Designing an antibody against a bacterial DUF2442 protein

The target is a bacterial DUF2442 domain-containing protein: MATDIWFDQDKLYVNLSDGREIGIPLEWFPRLKNATPEQKSKWKLIGKGIGIHWSEIDEDIAVECLIQPEAFPILL

The starting antibody Fv, with each chain numbered sequentially: VH: QVQLVQSGAEVKKPGASVKVSCKASGYTINFRFFHWVRQAPGQGLEWMGYIILFFGTAKYNEKFKGKATMTSDTSASTAYMELSSLRSDDTAVYYCARLTHHSESSDYWGQGTTVTVSS VL: DIVMTQSPSTLSASVGDRVTITCKASQSIDDDLAWYQQKPGKAPKLLISDTDDLASGVPSRFSGSGSGTEFTLTISSLQPDDFATYFCQQYYDFLLTFGQGTKLEIK

All structures and binding changes here are computational predictions, not measurements.

What happens when heavy-chain F54L and F55I replace neighboring aromatic rings? The candidate ranks better and becomes the working design. Leu54 keeps target Ala71 and adds Cys65, while Ile55 keeps target Cys65 and Gln68 and trades Ala71 for Glu64. Smaller aliphatic side chains may fit this patch better, although heavy-chain Ile52 leaves target Glu64 and light-chain Asp32 loses its salt bridge to target Lys48.

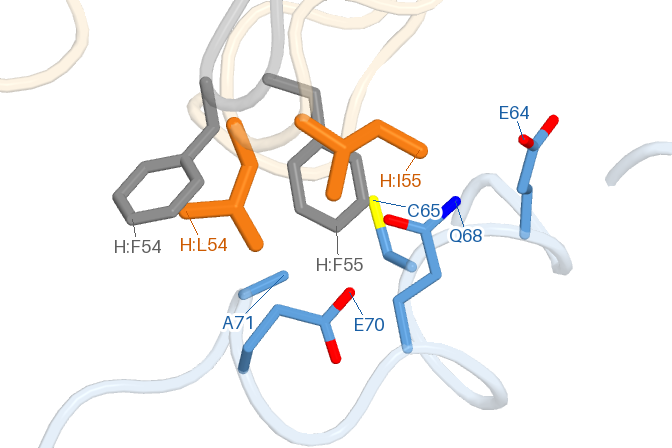
Heavy-chain F54L and F55I near target Glu64, Cys65, Gln68 and Ala71, with old side chains gray, new ones orange and target residues blue. Throughout, dashed lines are the polar contacts of just the one model drawn; the text follows the consensus of the predictions, so the two can differ.

Does removing a hydroxyl through light-chain Y92F matter? The ranking holds steady, and Tyr92 stays. Either ring rests against target Lys48, so the hydroxyl appears dispensable.

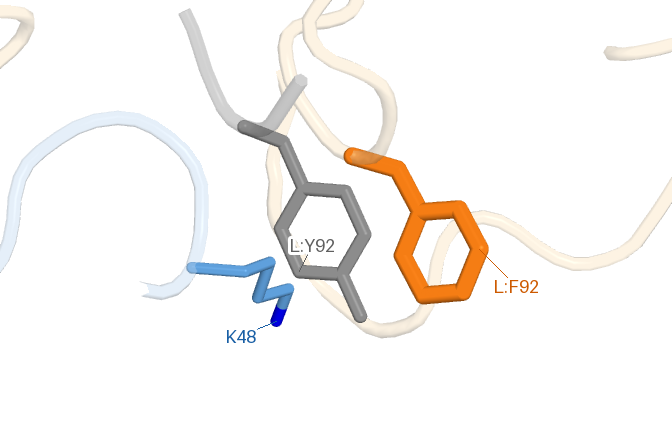
Light-chain Y92F beside target Lys48.

How do heavy-chain R32D, R98M and Y108F fare? They make a poorer predicted binder and are dropped. The arginines formed salt bridges across target Asp58, Glu59 and Asp60 and hydrogen-bonded to the Asp58 backbone. The new Asp32 only grazes target Asp60, and Met98 and Phe108 find no lasting partner. Removing positive charge opposite an acidic stretch is the likely cost.

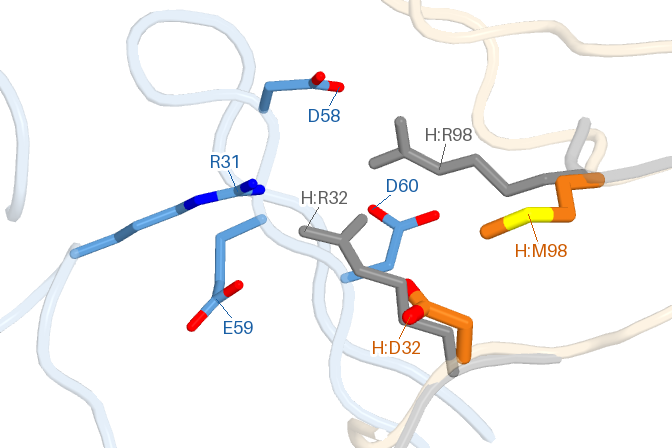
Heavy-chain R32D and R98M with target Arg31, Asp58, Glu59 and Asp60.

What about heavy-chain F31M, Y50F and I55V? Predicted binding is about the same, so none is kept. Met31 covers target Phe29, Ile61 and Cys65 as phenylalanine did, retaining the backbone hydrogen bond to Ala62. Phe50 still meets target Ile50, and Val55 loses target Glu64 but holds Cys65 and Gln68. These sites seem to accept related hydrophobic shapes.

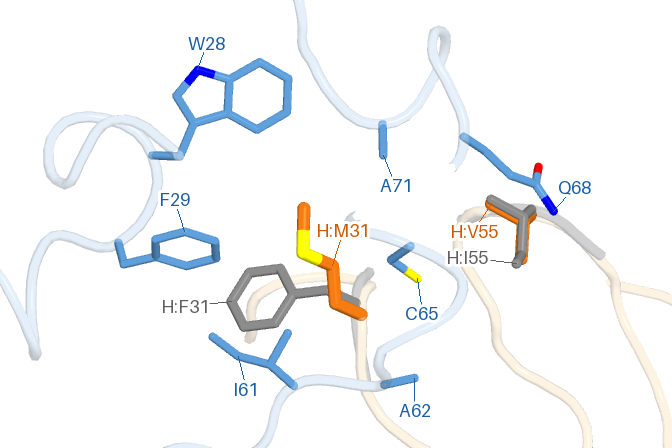
Heavy-chain F31M and I55V among target Phe29, Ile61, Ala62, Cys65 and Gln68.

Where do heavy-chain Y27D and S105Y lead? The candidate ranks level with the working design and is set aside. Asp27 gives up most of the packing against target Arg31. Tyr105, replacing a serine in faint contact, lies along target Ser55, Glu56 and Asp58 and hydrogen-bonds to the Glu56 backbone. The loss and gain may cancel.

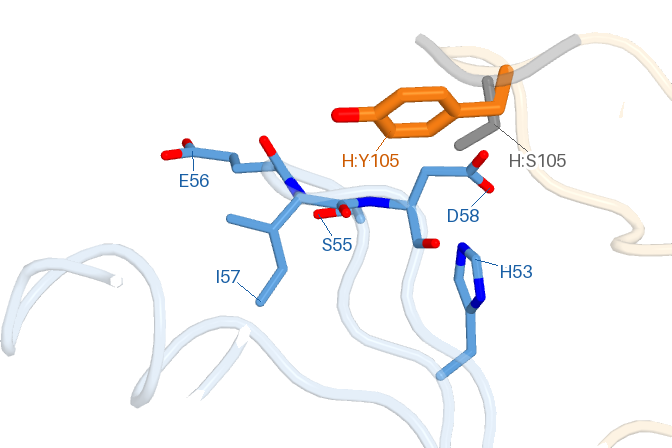
Heavy-chain S105Y near target Ser55, Glu56 and Asp58.

What follows from heavy-chain F33L, T57E and S105F? The combination is computed to be unfavorable and is discarded. Phe33 spanned target Ile46, Ile50, Gly51 and Ala62, whereas leucine reaches only Ile50 and Ala62. Glu57 replaces a hydrogen bond to target Glu64 with a nearby like charge. Either change could outweigh the new packing of Phe105 along target Ser55 through Asp58.

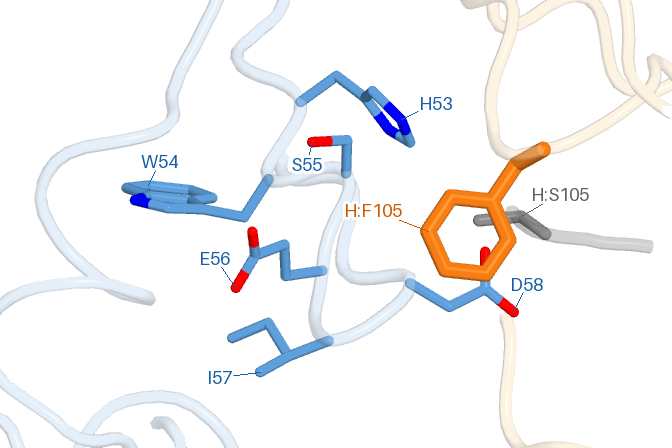
Heavy-chain S105F alongside target Ser55, Glu56, Ile57 and Asp58.

Does shifting the side-chain branch with heavy-chain I55L change anything? The rank hardly moves, and Ile55 remains. Leucine touches the same target Glu64, Cys65 and Gln68, suggesting that the exact branching matters little.

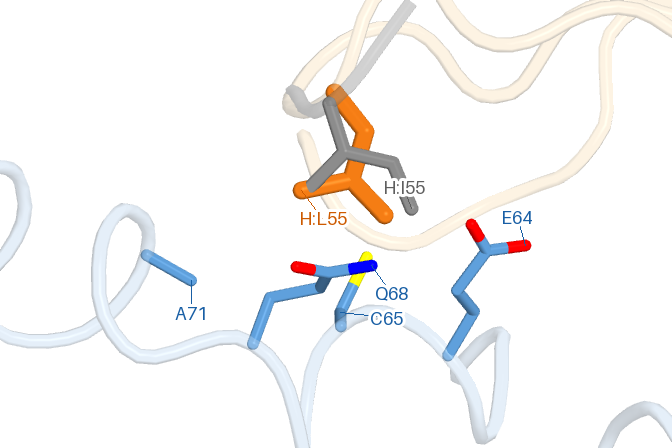
Heavy-chain I55L with target Glu64, Cys65 and Gln68.

How does heavy-chain F33L do when paired with heavy-chain Y50N? It ranks worse, and neither is kept. Leu33 again misses target Ile46 and Gly51, and Asn50 lacks the tyrosine's contact with target Ile50. A salt bridge appears between heavy-chain Lys59 and target Glu64, but reduced hydrophobic coverage probably counts for more.

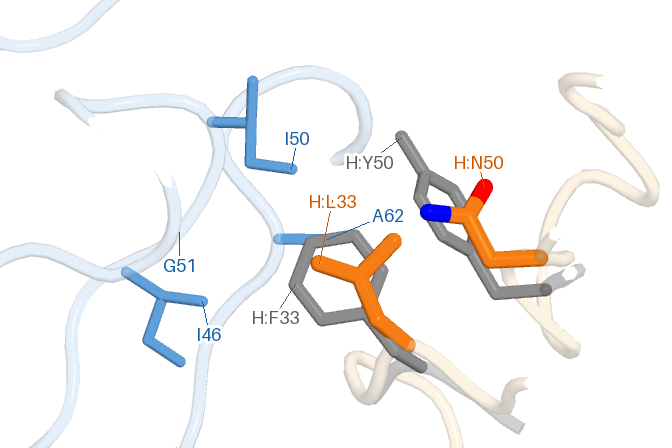
Heavy-chain F33L and Y50N facing target Ile46, Ile50, Gly51 and Ala62.

What do heavy-chain H102Q and Y108H bring? Predicted binding is essentially unchanged, as is the working design. Gln102 keeps target His53 and adds Ser55, while position 108 only brushes target Asp58 with either side chain. Heavy-chain Phe33 loses target Ile46 here, so that contact alone seems not to be decisive.

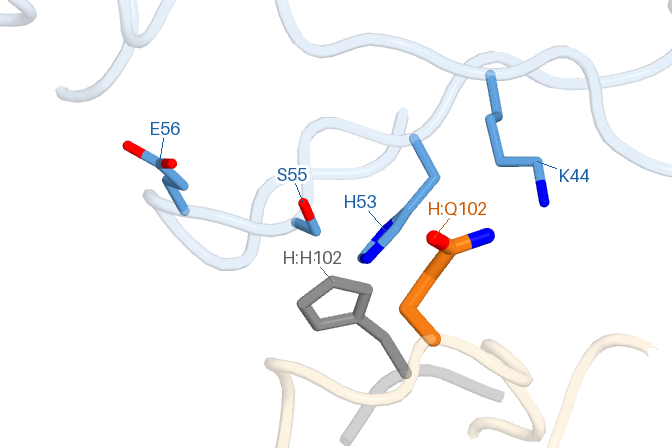
Heavy-chain H102Q near target His53 and Ser55.

And the conservative heavy-chain substitutions R32K and T100V? This candidate is a poorer predicted binder and is left behind. Lys32 keeps the salt bridge to target Glu59 but loses the one to Asp60, along with the hydrogen bond to the Asp58 backbone. Val100 loses the threonine's packing against target His53. Arginine's broad hydrogen-bonding group may matter beyond its charge, though the two substitutions cannot be separated.

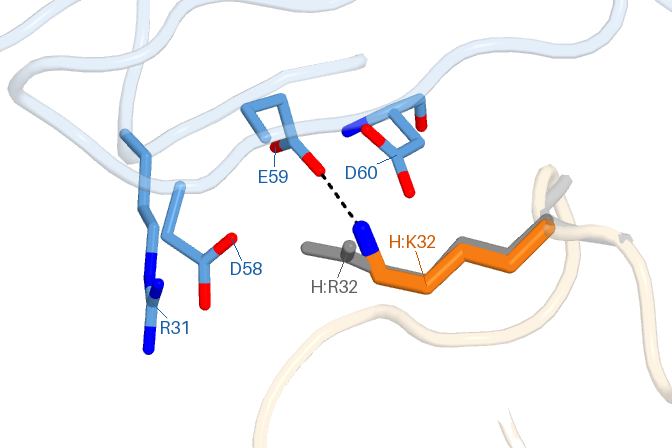
Heavy-chain R32K opposite target Asp58, Glu59 and Asp60.

What does added positive charge from heavy-chain Y108R do? It is computed to be neutral and is not adopted. The tyrosine only skimmed target Asp58 and the arginine makes no stable contact, so this position probably lies too far out to help.

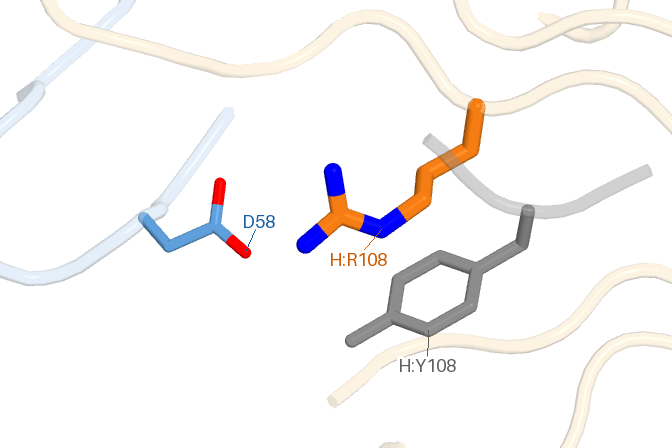
Heavy-chain Y108R and target Asp58.

What if heavy-chain F33E comes with light-chain D31K? The candidate ranks far worse and is dropped. The complex cannot be modelled reliably, so its contacts are unknown. Light-chain Asp31 had no regular partner, while heavy-chain Phe33 covered the nonpolar patch around target Ile50. Placing a charge on that patch is the more plausible cause.

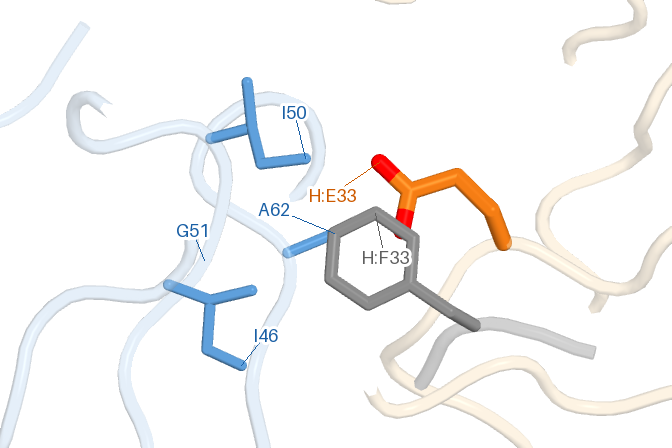
Heavy-chain F33E with target Ile46, Ile50, Gly51 and Ala62.

How do heavy-chain F33K, I55K and R98S compare? They give a much poorer predicted binder, again with no dependable placement on the target, and are discarded. Lysines now occupy hydrophobic packing positions, and serine cannot reproduce the salt bridges from Arg98 to target Asp58 and Asp60. Any of these could contribute.

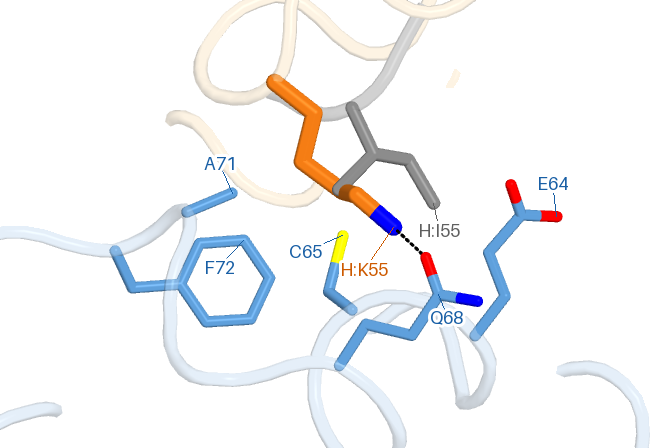
Heavy-chain I55K with target Glu64, Cys65, Gln68 and Ala71.

What comes of heavy-chain I55N and S105N with light-chain Y92H? The set is computed to be unfavorable and is not kept. Asn55 loses target Cys65 and only grazes Glu64 and Gln68, His92 leaves target Lys48, and Asn105 stays as marginal as the serine. Lost packing at position 55, 92 or both is a reasonable explanation.

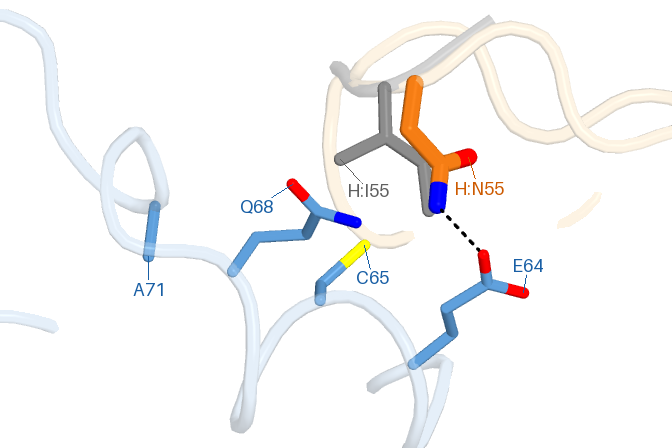
Heavy-chain I55N near target Glu64, Cys65 and Gln68.

What is the effect of heavy-chain Y50E with light-chain D50I? The pair ranks worse, so the working design stands. Heavy-chain Glu50 scarcely reaches target Ile50, where the tyrosine ring packed, and the light-chain isoleucine forfeits a salt bridge to target Lys44. Each new side chain seems chemically mismatched to its neighbor.

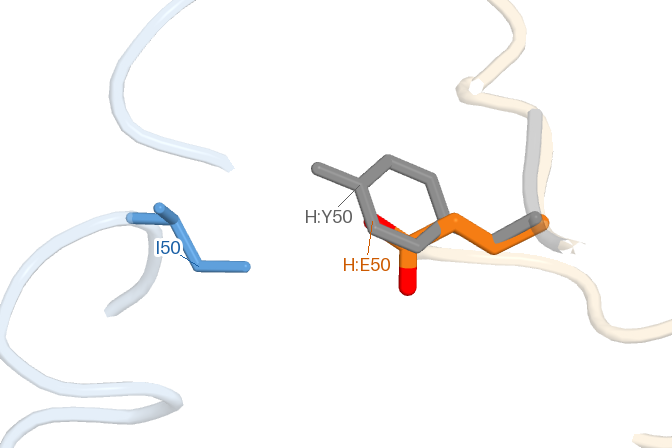
Heavy-chain Y50E beside target Ile50.

Does trimming a methyl group with heavy-chain T57S make a difference? The result is a better predicted binder and the new working design. Serine keeps the hydrogen bond to target Glu64 without packing against it. Elsewhere, light-chain Asp32 regains its salt bridge to target Lys48, and light-chain Phe94 meets target Ile46 and Gly47. The local contacts do not explain the gain, though the antibody may settle slightly differently.

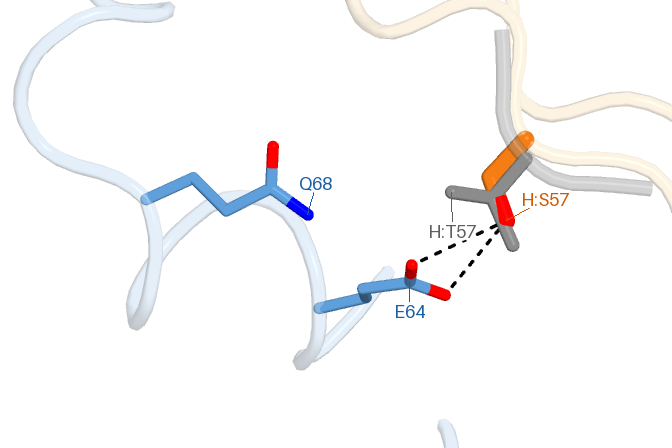
Heavy-chain T57S with target Glu64 and Gln68.

What happens with heavy-chain T28N and N30L plus light-chain Y92D? The candidate ranks better, and all three are carried forward. From previously unengaged positions, Asn28 hydrogen-bonds to target Glu59 and Leu30 brushes target Cys65 and Ile74. Asp92 replaces ring packing with a salt bridge to target Lys48, taking over from light-chain Asp30 and Asp32. Heavy-chain Tyr27 and Phe31 extend their contacts, while heavy-chain Arg32 loses its bridge to target Glu59. The new polar pairings may help, but no single substitution can be credited.

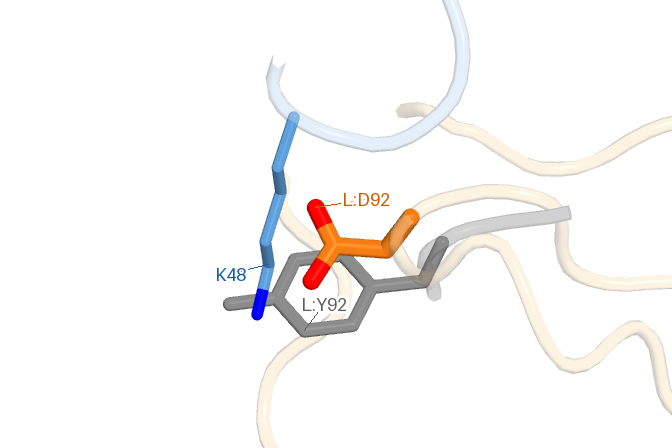
Light-chain Y92D beside target Lys48.

This working design is the best overall and a far better predicted binder than the start. It carries heavy-chain T28N, N30L, F54L, F55I and T57S with light-chain Y92D: VH: QVQLVQSGAEVKKPGASVKVSCKASGYNILFRFFHWVRQAPGQGLEWMGYIILLIGSAKYNEKFKGKATMTSDTSASTAYMELSSLRSDDTAVYYCARLTHHSESSDYWGQGTTVTVSS VL: DIVMTQSPSTLSASVGDRVTITCKASQSIDDDLAWYQQKPGKAPKLLISDTDDLASGVPSRFSGSGSGTEFTLTISSLQPDDFATYFCQQYDDFLLTFGQGTKLEIK

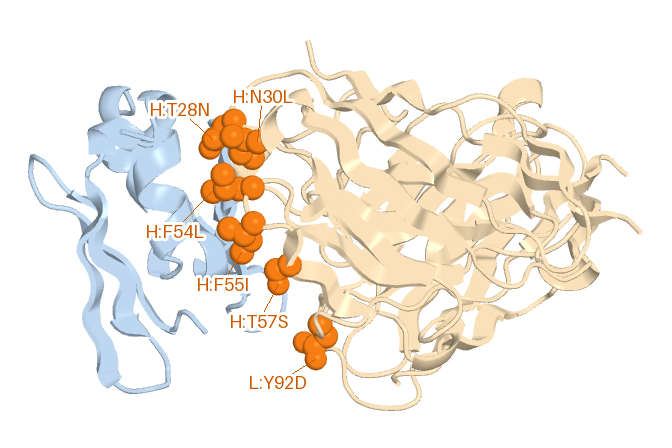
The final complex, with the target pale blue, the binder pale orange and side chains that differ from the start as orange spheres.

The predictions favor a hydrophobic center bordered by complementary charges. On the heavy chain, that means aromatic rings at 33 and 50 over the patch around target Ile50, a large hydrophobic side chain at 31 against target Phe29 and Ile61, and aliphatic ones at 54 and 55 near target Cys65. Heavy-chain Arg32 and Arg98 suit the target's acidic Asp58 to Asp60 stretch, with Asn28 supplying a hydrogen bond there and a small Ser57 supplying one to target Glu64. Light-chain aspartates at 50 and 92 match target Lys44 and Lys48.

The predictions disfavor shrinking or charging heavy-chain Phe33, putting strongly polar side chains at heavy-chain 50 or 55, replacing the interface arginines and placing an acid beside target Glu64, although these warnings all come from combined substitutions. Changes at heavy-chain 102, 105 and 108 bring no computed gain in the candidates tried.